The target was a DUF3168 domain-containing protein from Bacillota.

Target sequence: MLIDDIATYLAAGGLGAVGVDILKGRMPDQPDNMLVLYPTGGYPPDPVLPDVHLTVQVRVRDKSYSQAHLRIWQAFNLLDRPGNRLVVVDGRKMVVQALQPPFFLEQDGNGRFSFVFNISARTRRD

Starting minibinder: MIFYVDEDKDILNAFDFDPKKLKKLVPGKKITLMNDGEVIGDYVVKKKKRSNNSPLGEPEWVIWAEKL

The predicted pose of the binder on its target:
Amino acid sequence: MLIDDIATYLAAGGLGAVGVDILKGRMPDQPDNMLVLYPTGGYPPDPVLPDVHLTVQVRVRDKSYSQAHLRIWQAFNLLDRPGNRLVVVDGRKMVVQALQPPFFLEQDGNGRFSFVFNISARTRRD
Amino acid sequence: MIFYVDEDKDILNAFDFDPKKLKKLVPGKKITLMNDGEVIGDYVVKKKKRSNNSPLGEPEWVIWAEKL
């Protein structure tokens, strides 16, 4: 649910197409150039703000170092909005915050470059 | 962060922590909430409480607000 809304939001922001080069939960060998969202857990419930508080890794792979770097920063700028952290997709609200700026992860065995950052996302419990 | 919630505990908006803004958010204060320049509505602050679920260690507060 929440990871689907993040994917939709990034596609609406021009980062790609869901199911084509914006994927969830896996990074297949093709296409070479993609953005993947990985659910990575969350934080304990907050008795003051009864929300679901999840963490998600945003990962970009590209054959070009500079294109991977550009695309991950575009995702970061869409997801870390200082001064207004509310994201709305199809009437569903979530609060999104990046946990660090993008950083280089690896060059894989096929010479492709990956960058990552993590976000927290909070939505109403029920 | 400063979270605004309505009487049904639905999130109205969330903004970066600002201690000067927080000090002014007292019960009875009338506020206009906006998202990307678009008015969500006019509200009255009912209460505020410190939250302890901050992923970055910065202060978090919850403002309960009732729609006018």

Nothing was measured: all structures and effects on binding are a model's predictions.

With N13→D in place, predicted binding was about the same as for the parent sequence. The binder's N13, in its second strand, had rested against the target's L86, whereas aspartate only grazed L86 and N84. That small contact appeared dispensable, and the parent was kept.

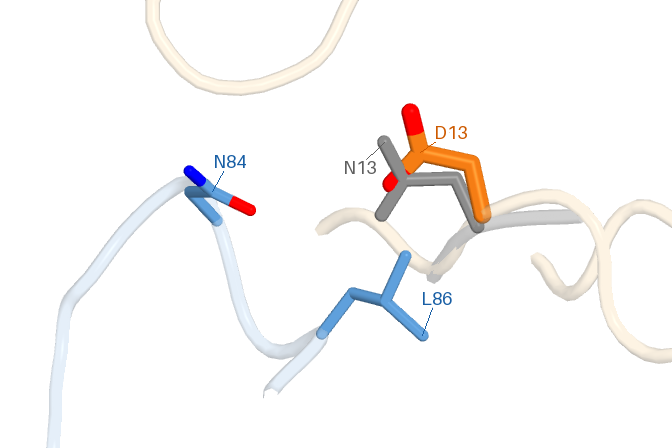
The binder's N13→D beside target N84 and L86, with the old side chain gray, the new one orange and target residues blue. These views use one predicted model apiece and draw its polar contacts as dashes; the description keeps to bonds found in a majority of the models.

The N53→A variant, modelled in complex with the target, seemed no different as a binder. This loop asparagine had hydrogen-bonded to the target's H53 and P44 backbone, while alanine kept only the packing against target D46. Exposed hydrogen bonds often gain little over bonds to water, which may explain the tolerance. The substitution was not retained.

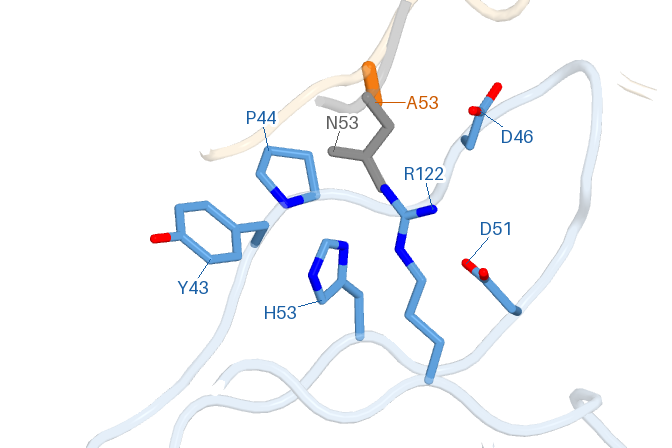
N53→A with target P44, D46 and H53.

F15→M was predicted to be binding-neutral. In the second strand, phenylalanine had only skimmed the target's G83 and N84, and methionine skimmed G83 alone. The ring apparently had little interface contact to lose, and the parent stood.

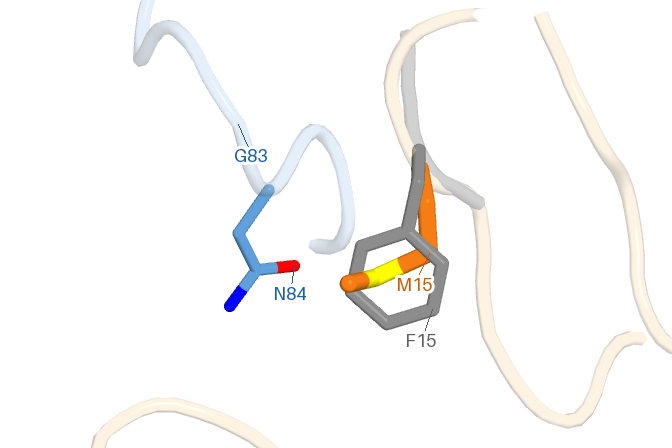
F15→M with target G83 and N84.

The model indicated that F15→L left the interface about as strong as before. Leucine settled against the target's N84, but the binder's N13 lost its packing on target L86. Position 15 thus accepted three different hydrophobic side chains, and phenylalanine stayed.

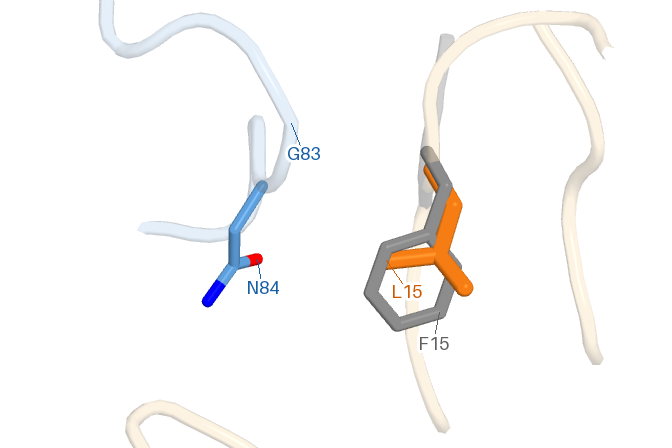
F15→L with target G83 and N84.

With L12→Y in place, predicted binding was far weaker than for the parent sequence. L12, also in the second strand, had made only glancing contact with the target's L86 and K93. The tyrosine variant could not be placed on the target with confidence, so its contacts offered no explanation, and it was discarded.

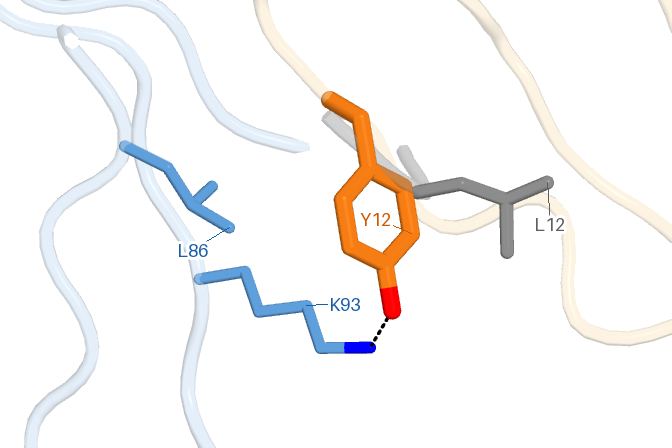
L12→Y with target L86 and K93.

The A14→Y variant seemed a weaker binder in the model and was set aside. A14 had paired its backbone with that of the target's R85 while lying against target V95. No reliable pose emerged for tyrosine. Backbone pairing requires close approach, and a large ring may have obstructed it.

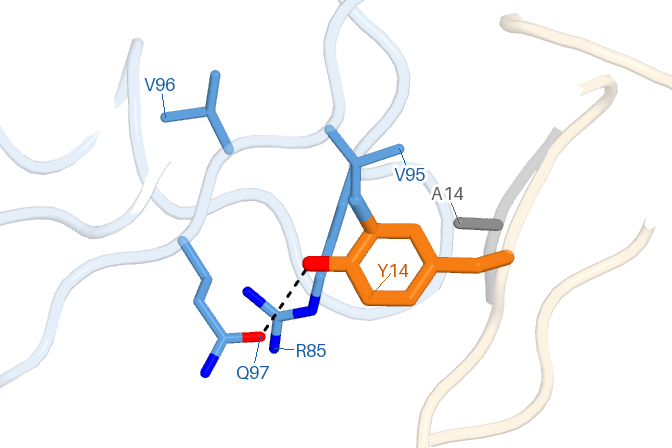
A14→Y with target R85, V95 and Q97.

L12→A was a large predicted loss for binding and was rejected. Alanine, like tyrosine, left the binding geometry uncertain. Since both a smaller and a larger residue fared badly where leucine hardly met the target, leucine may have supported the binder's own fold or the placement of its strand.

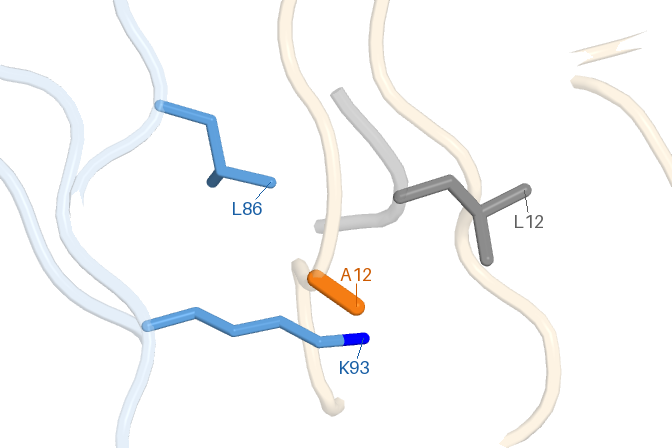
L12→A laid onto the parent's pose, with target L86 and K93.

In the next step, the model found that E58→R left binding essentially unchanged. Neither side chain made a lasting contact with the target from this loop, which probably explains why a charge reversal mattered so little. E58 remained.

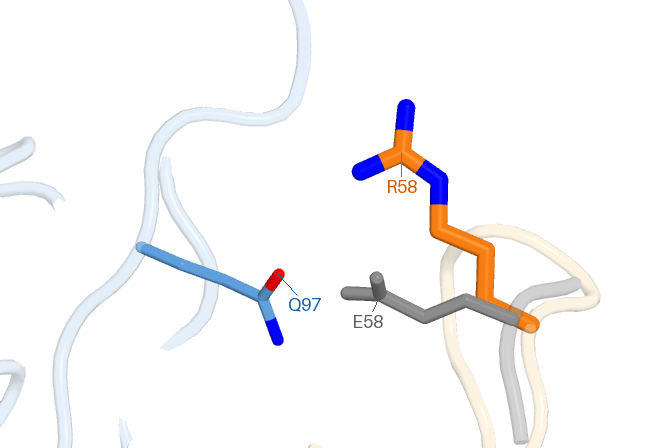
E58→R with target Q97.

With L56→R in place, computed binding roughly matched that of the parent sequence. The loop leucine had lain against the target's L99. Arginine instead packed on target Q97 and hydrogen-bonded to the A98 backbone, but brought its positive charge near target R85. Gains and costs may have cancelled, and leucine was kept.

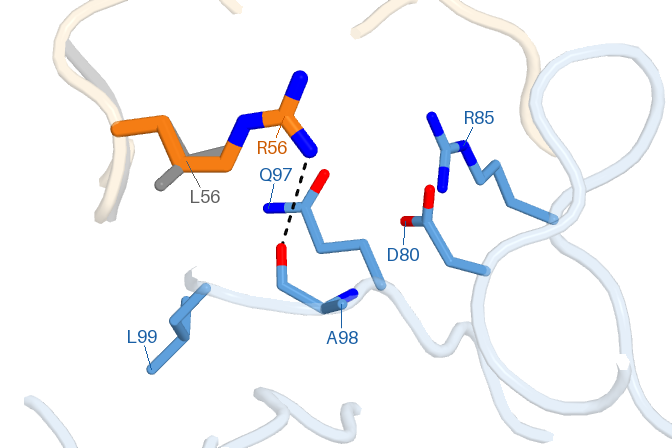
L56→R with target R85, Q97, A98 and L99.

The K9→F variant was modelled as a stronger binder. Lysine, in the loop between the first two strands, had only brushed the target's P50 and R124, whereas phenylalanine packed against P50. Aromatic rings sit well on proline, and removing a positive charge near R124 may also have helped. This variant became the parent sequence.

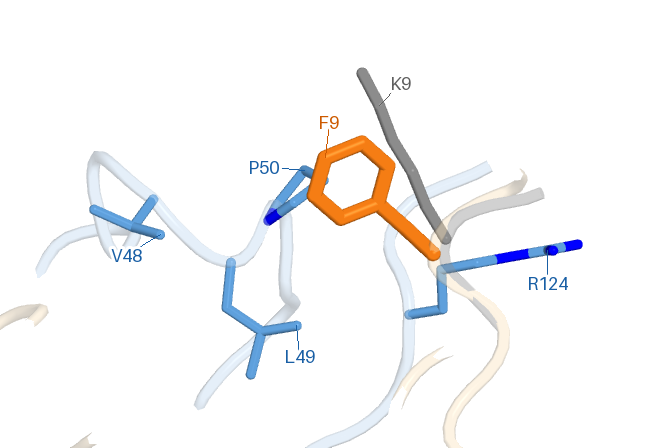
K9→F with target L49, P50 and R124.

D10→W was predicted to be a large loss for binding. The aspartate, in the same loop, had formed a salt bridge with the target's K93, and the tryptophan variant yielded no trustworthy complex. Lost charge pairing, added bulk or an altered turn could each have been responsible. D10 was retained.

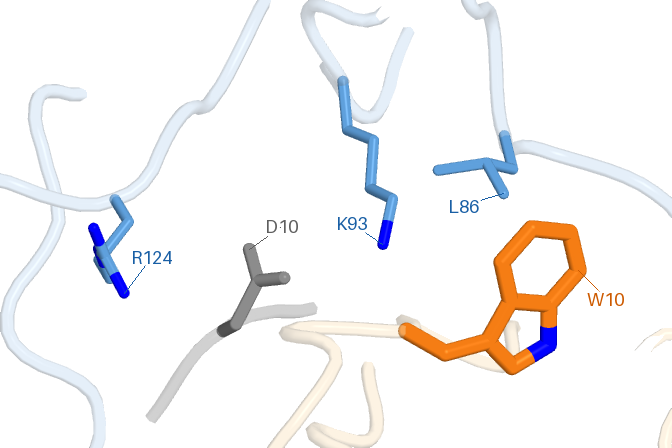
D10→W laid onto the parent's pose, with target K93 and R124.

According to the model, S51→K strengthened the interface. In the parent sequence, this loop serine had rested on the target's V48. Lysine lay against target D46 and L49, although it also approached the like-charged R122. Elsewhere, the binder's V5 and V62 gained contact with target L49, and its L56 with target Y43. A long side chain with a positive tip plausibly suited this mixed hydrophobic and acidic loop of the target. K51 was carried forward alongside F9.

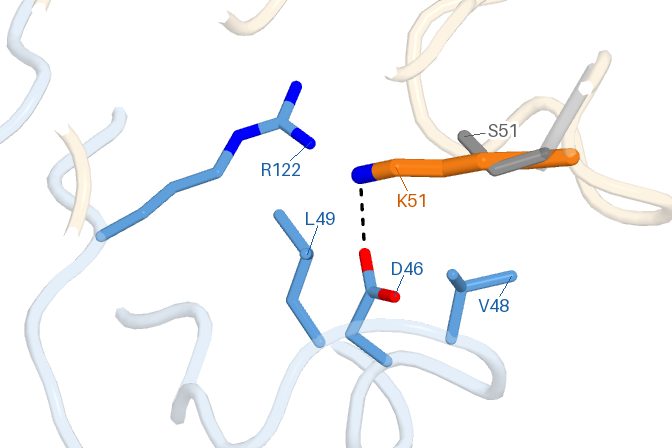
S51→K with target D46, V48, L49 and R122.

With F9→I in place, predicted binding was far weaker than for the parent sequence, and no dependable pose was found. In this parent, F9 only lightly touched the target's V48, L49 and R124, so the contacts did not account for so large a fall. Hydrophobicity alone seemed insufficient, and isoleucine's branching near the backbone may have suited the loop poorly. F9 stayed.

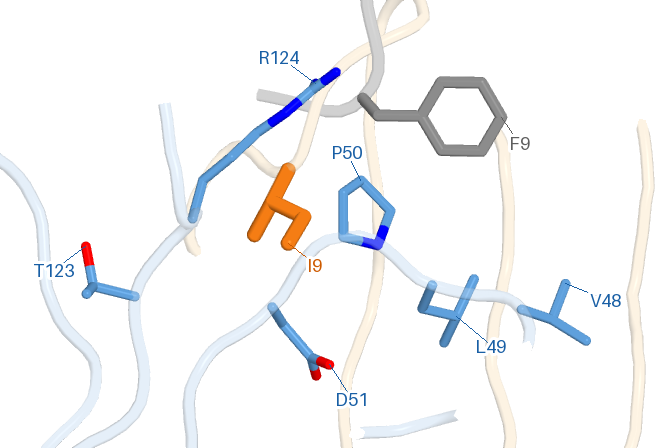
F9→I with target V48, L49, P50 and R124.

The N35→H variant, modelled on the target, seemed a stronger binder. In the third strand, asparagine had hydrogen-bonded to the target's N84 and packed on L86, and histidine kept only the packing. However, the binder's N13 now bonded to N84, while its D16 gained packing and a backbone-to-backbone hydrogen bond with target G83. The benefit may therefore have come from a better fit of neighbouring residues. H35 joined the parent sequence.

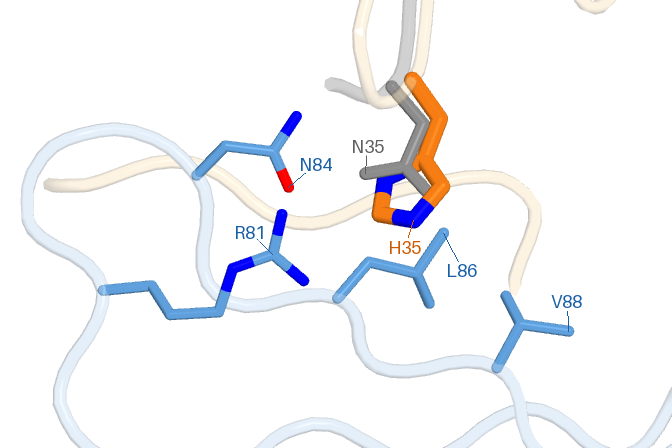
N35→H with target R81, N84 and L86.

The reversion K51→S was a predicted loss for binding. In this parent, lysine formed a salt bridge with the target's D51 as well as packing on D46 and L49. Serine offered a hydrogen bond to D46 and contact with V48, but the binder's V5 and F9 lost their packing on target L49, and its N52 lost a backbone hydrogen bond to D46. The binder's E60 also came near the like-charged D46. Lysine, which apparently helped seat this whole region, was kept.

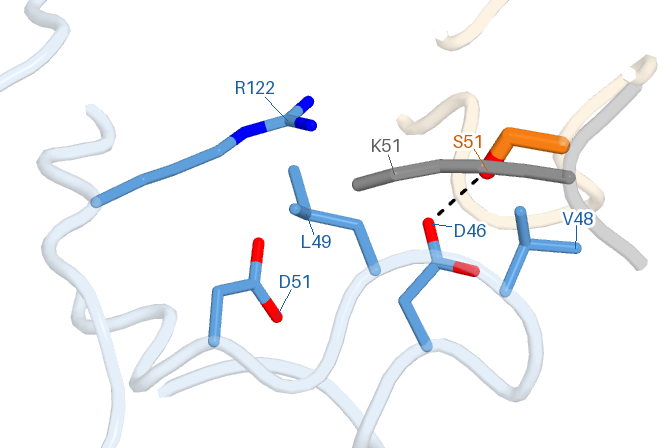
K51→S with target D46, V48, L49 and D51.

The model indicated that D8→L greatly weakened the interface, and the substitution was dropped. D8 had only just reached the target's R124, and the leucine variant had no well-defined pose. So faint a contact did not explain the result, though aspartate may have stabilized the binder's turn or offered longer-range attraction to the arginine.

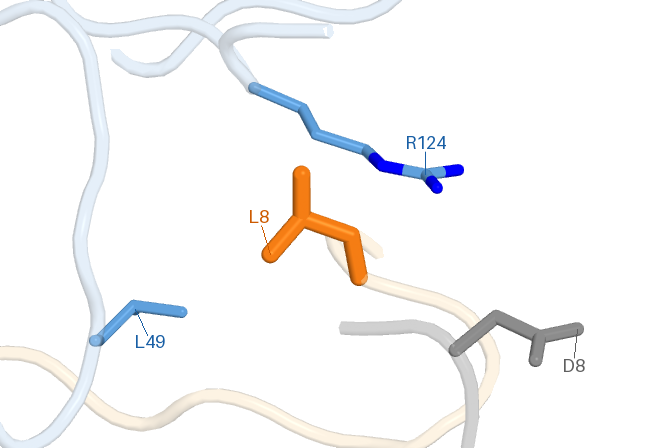
D8→L laid onto the parent's pose, with target L49 and R124.

The best design combined K9→F, S51→K and N35→H. It had a confidently modelled interface and was predicted to bind far better than the starting minibinder.

Final sequence: MIFYVDEDFDILNAFDFDPKKLKKLVPGKKITLMHDGEVIGDYVVKKKKRKNNSPLGEPEWVIWAEKL

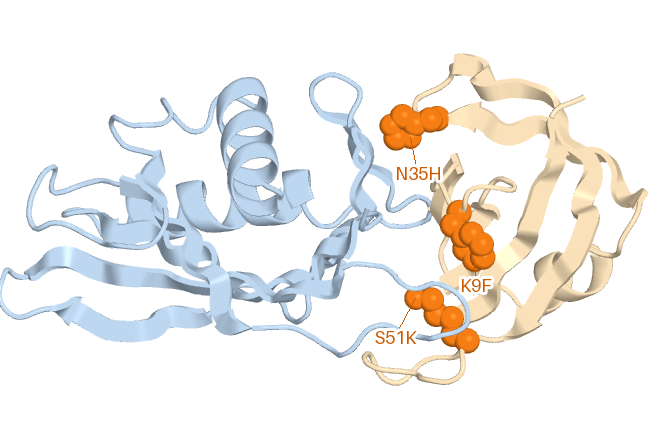
The final complex, with the target pale blue, the binder pale orange and side chains that differ from the start as orange spheres.

Taken together, the predictions favored a binder that covered the target's V48, L49 and P50 with nonpolar surface, supplied here by F3, V5, F9, V62 and W64. Of these only position 9 was varied, and it preferred an aromatic ring to lysine or isoleucine. At binder position 51, a long, positive side chain reaching the target's D46 and D51 did better than serine.

Along the target's G83 to L86, the predictions favored close backbone pairing through the binder's A14 and D16, with a small side chain at 14 and histidine at 35 against target L86. The binder's M1, F3, I11 and A14 covered target V95, while its D16, D36 and E60 paired with target R85, R81 and R122, respectively. Those salt bridges were never tested by substitution.

Binder positions 13, 15, 53, 56 and 58 tolerated the substitutions tried. The changes to avoid, by these predictions, were bulk at 14, tyrosine or alanine in place of L12, isoleucine at 9, and large hydrophobic residues in place of D8 or D10. Several of these sensitive positions scarcely touched the target, so sparse contact was no assurance that a residue could be replaced.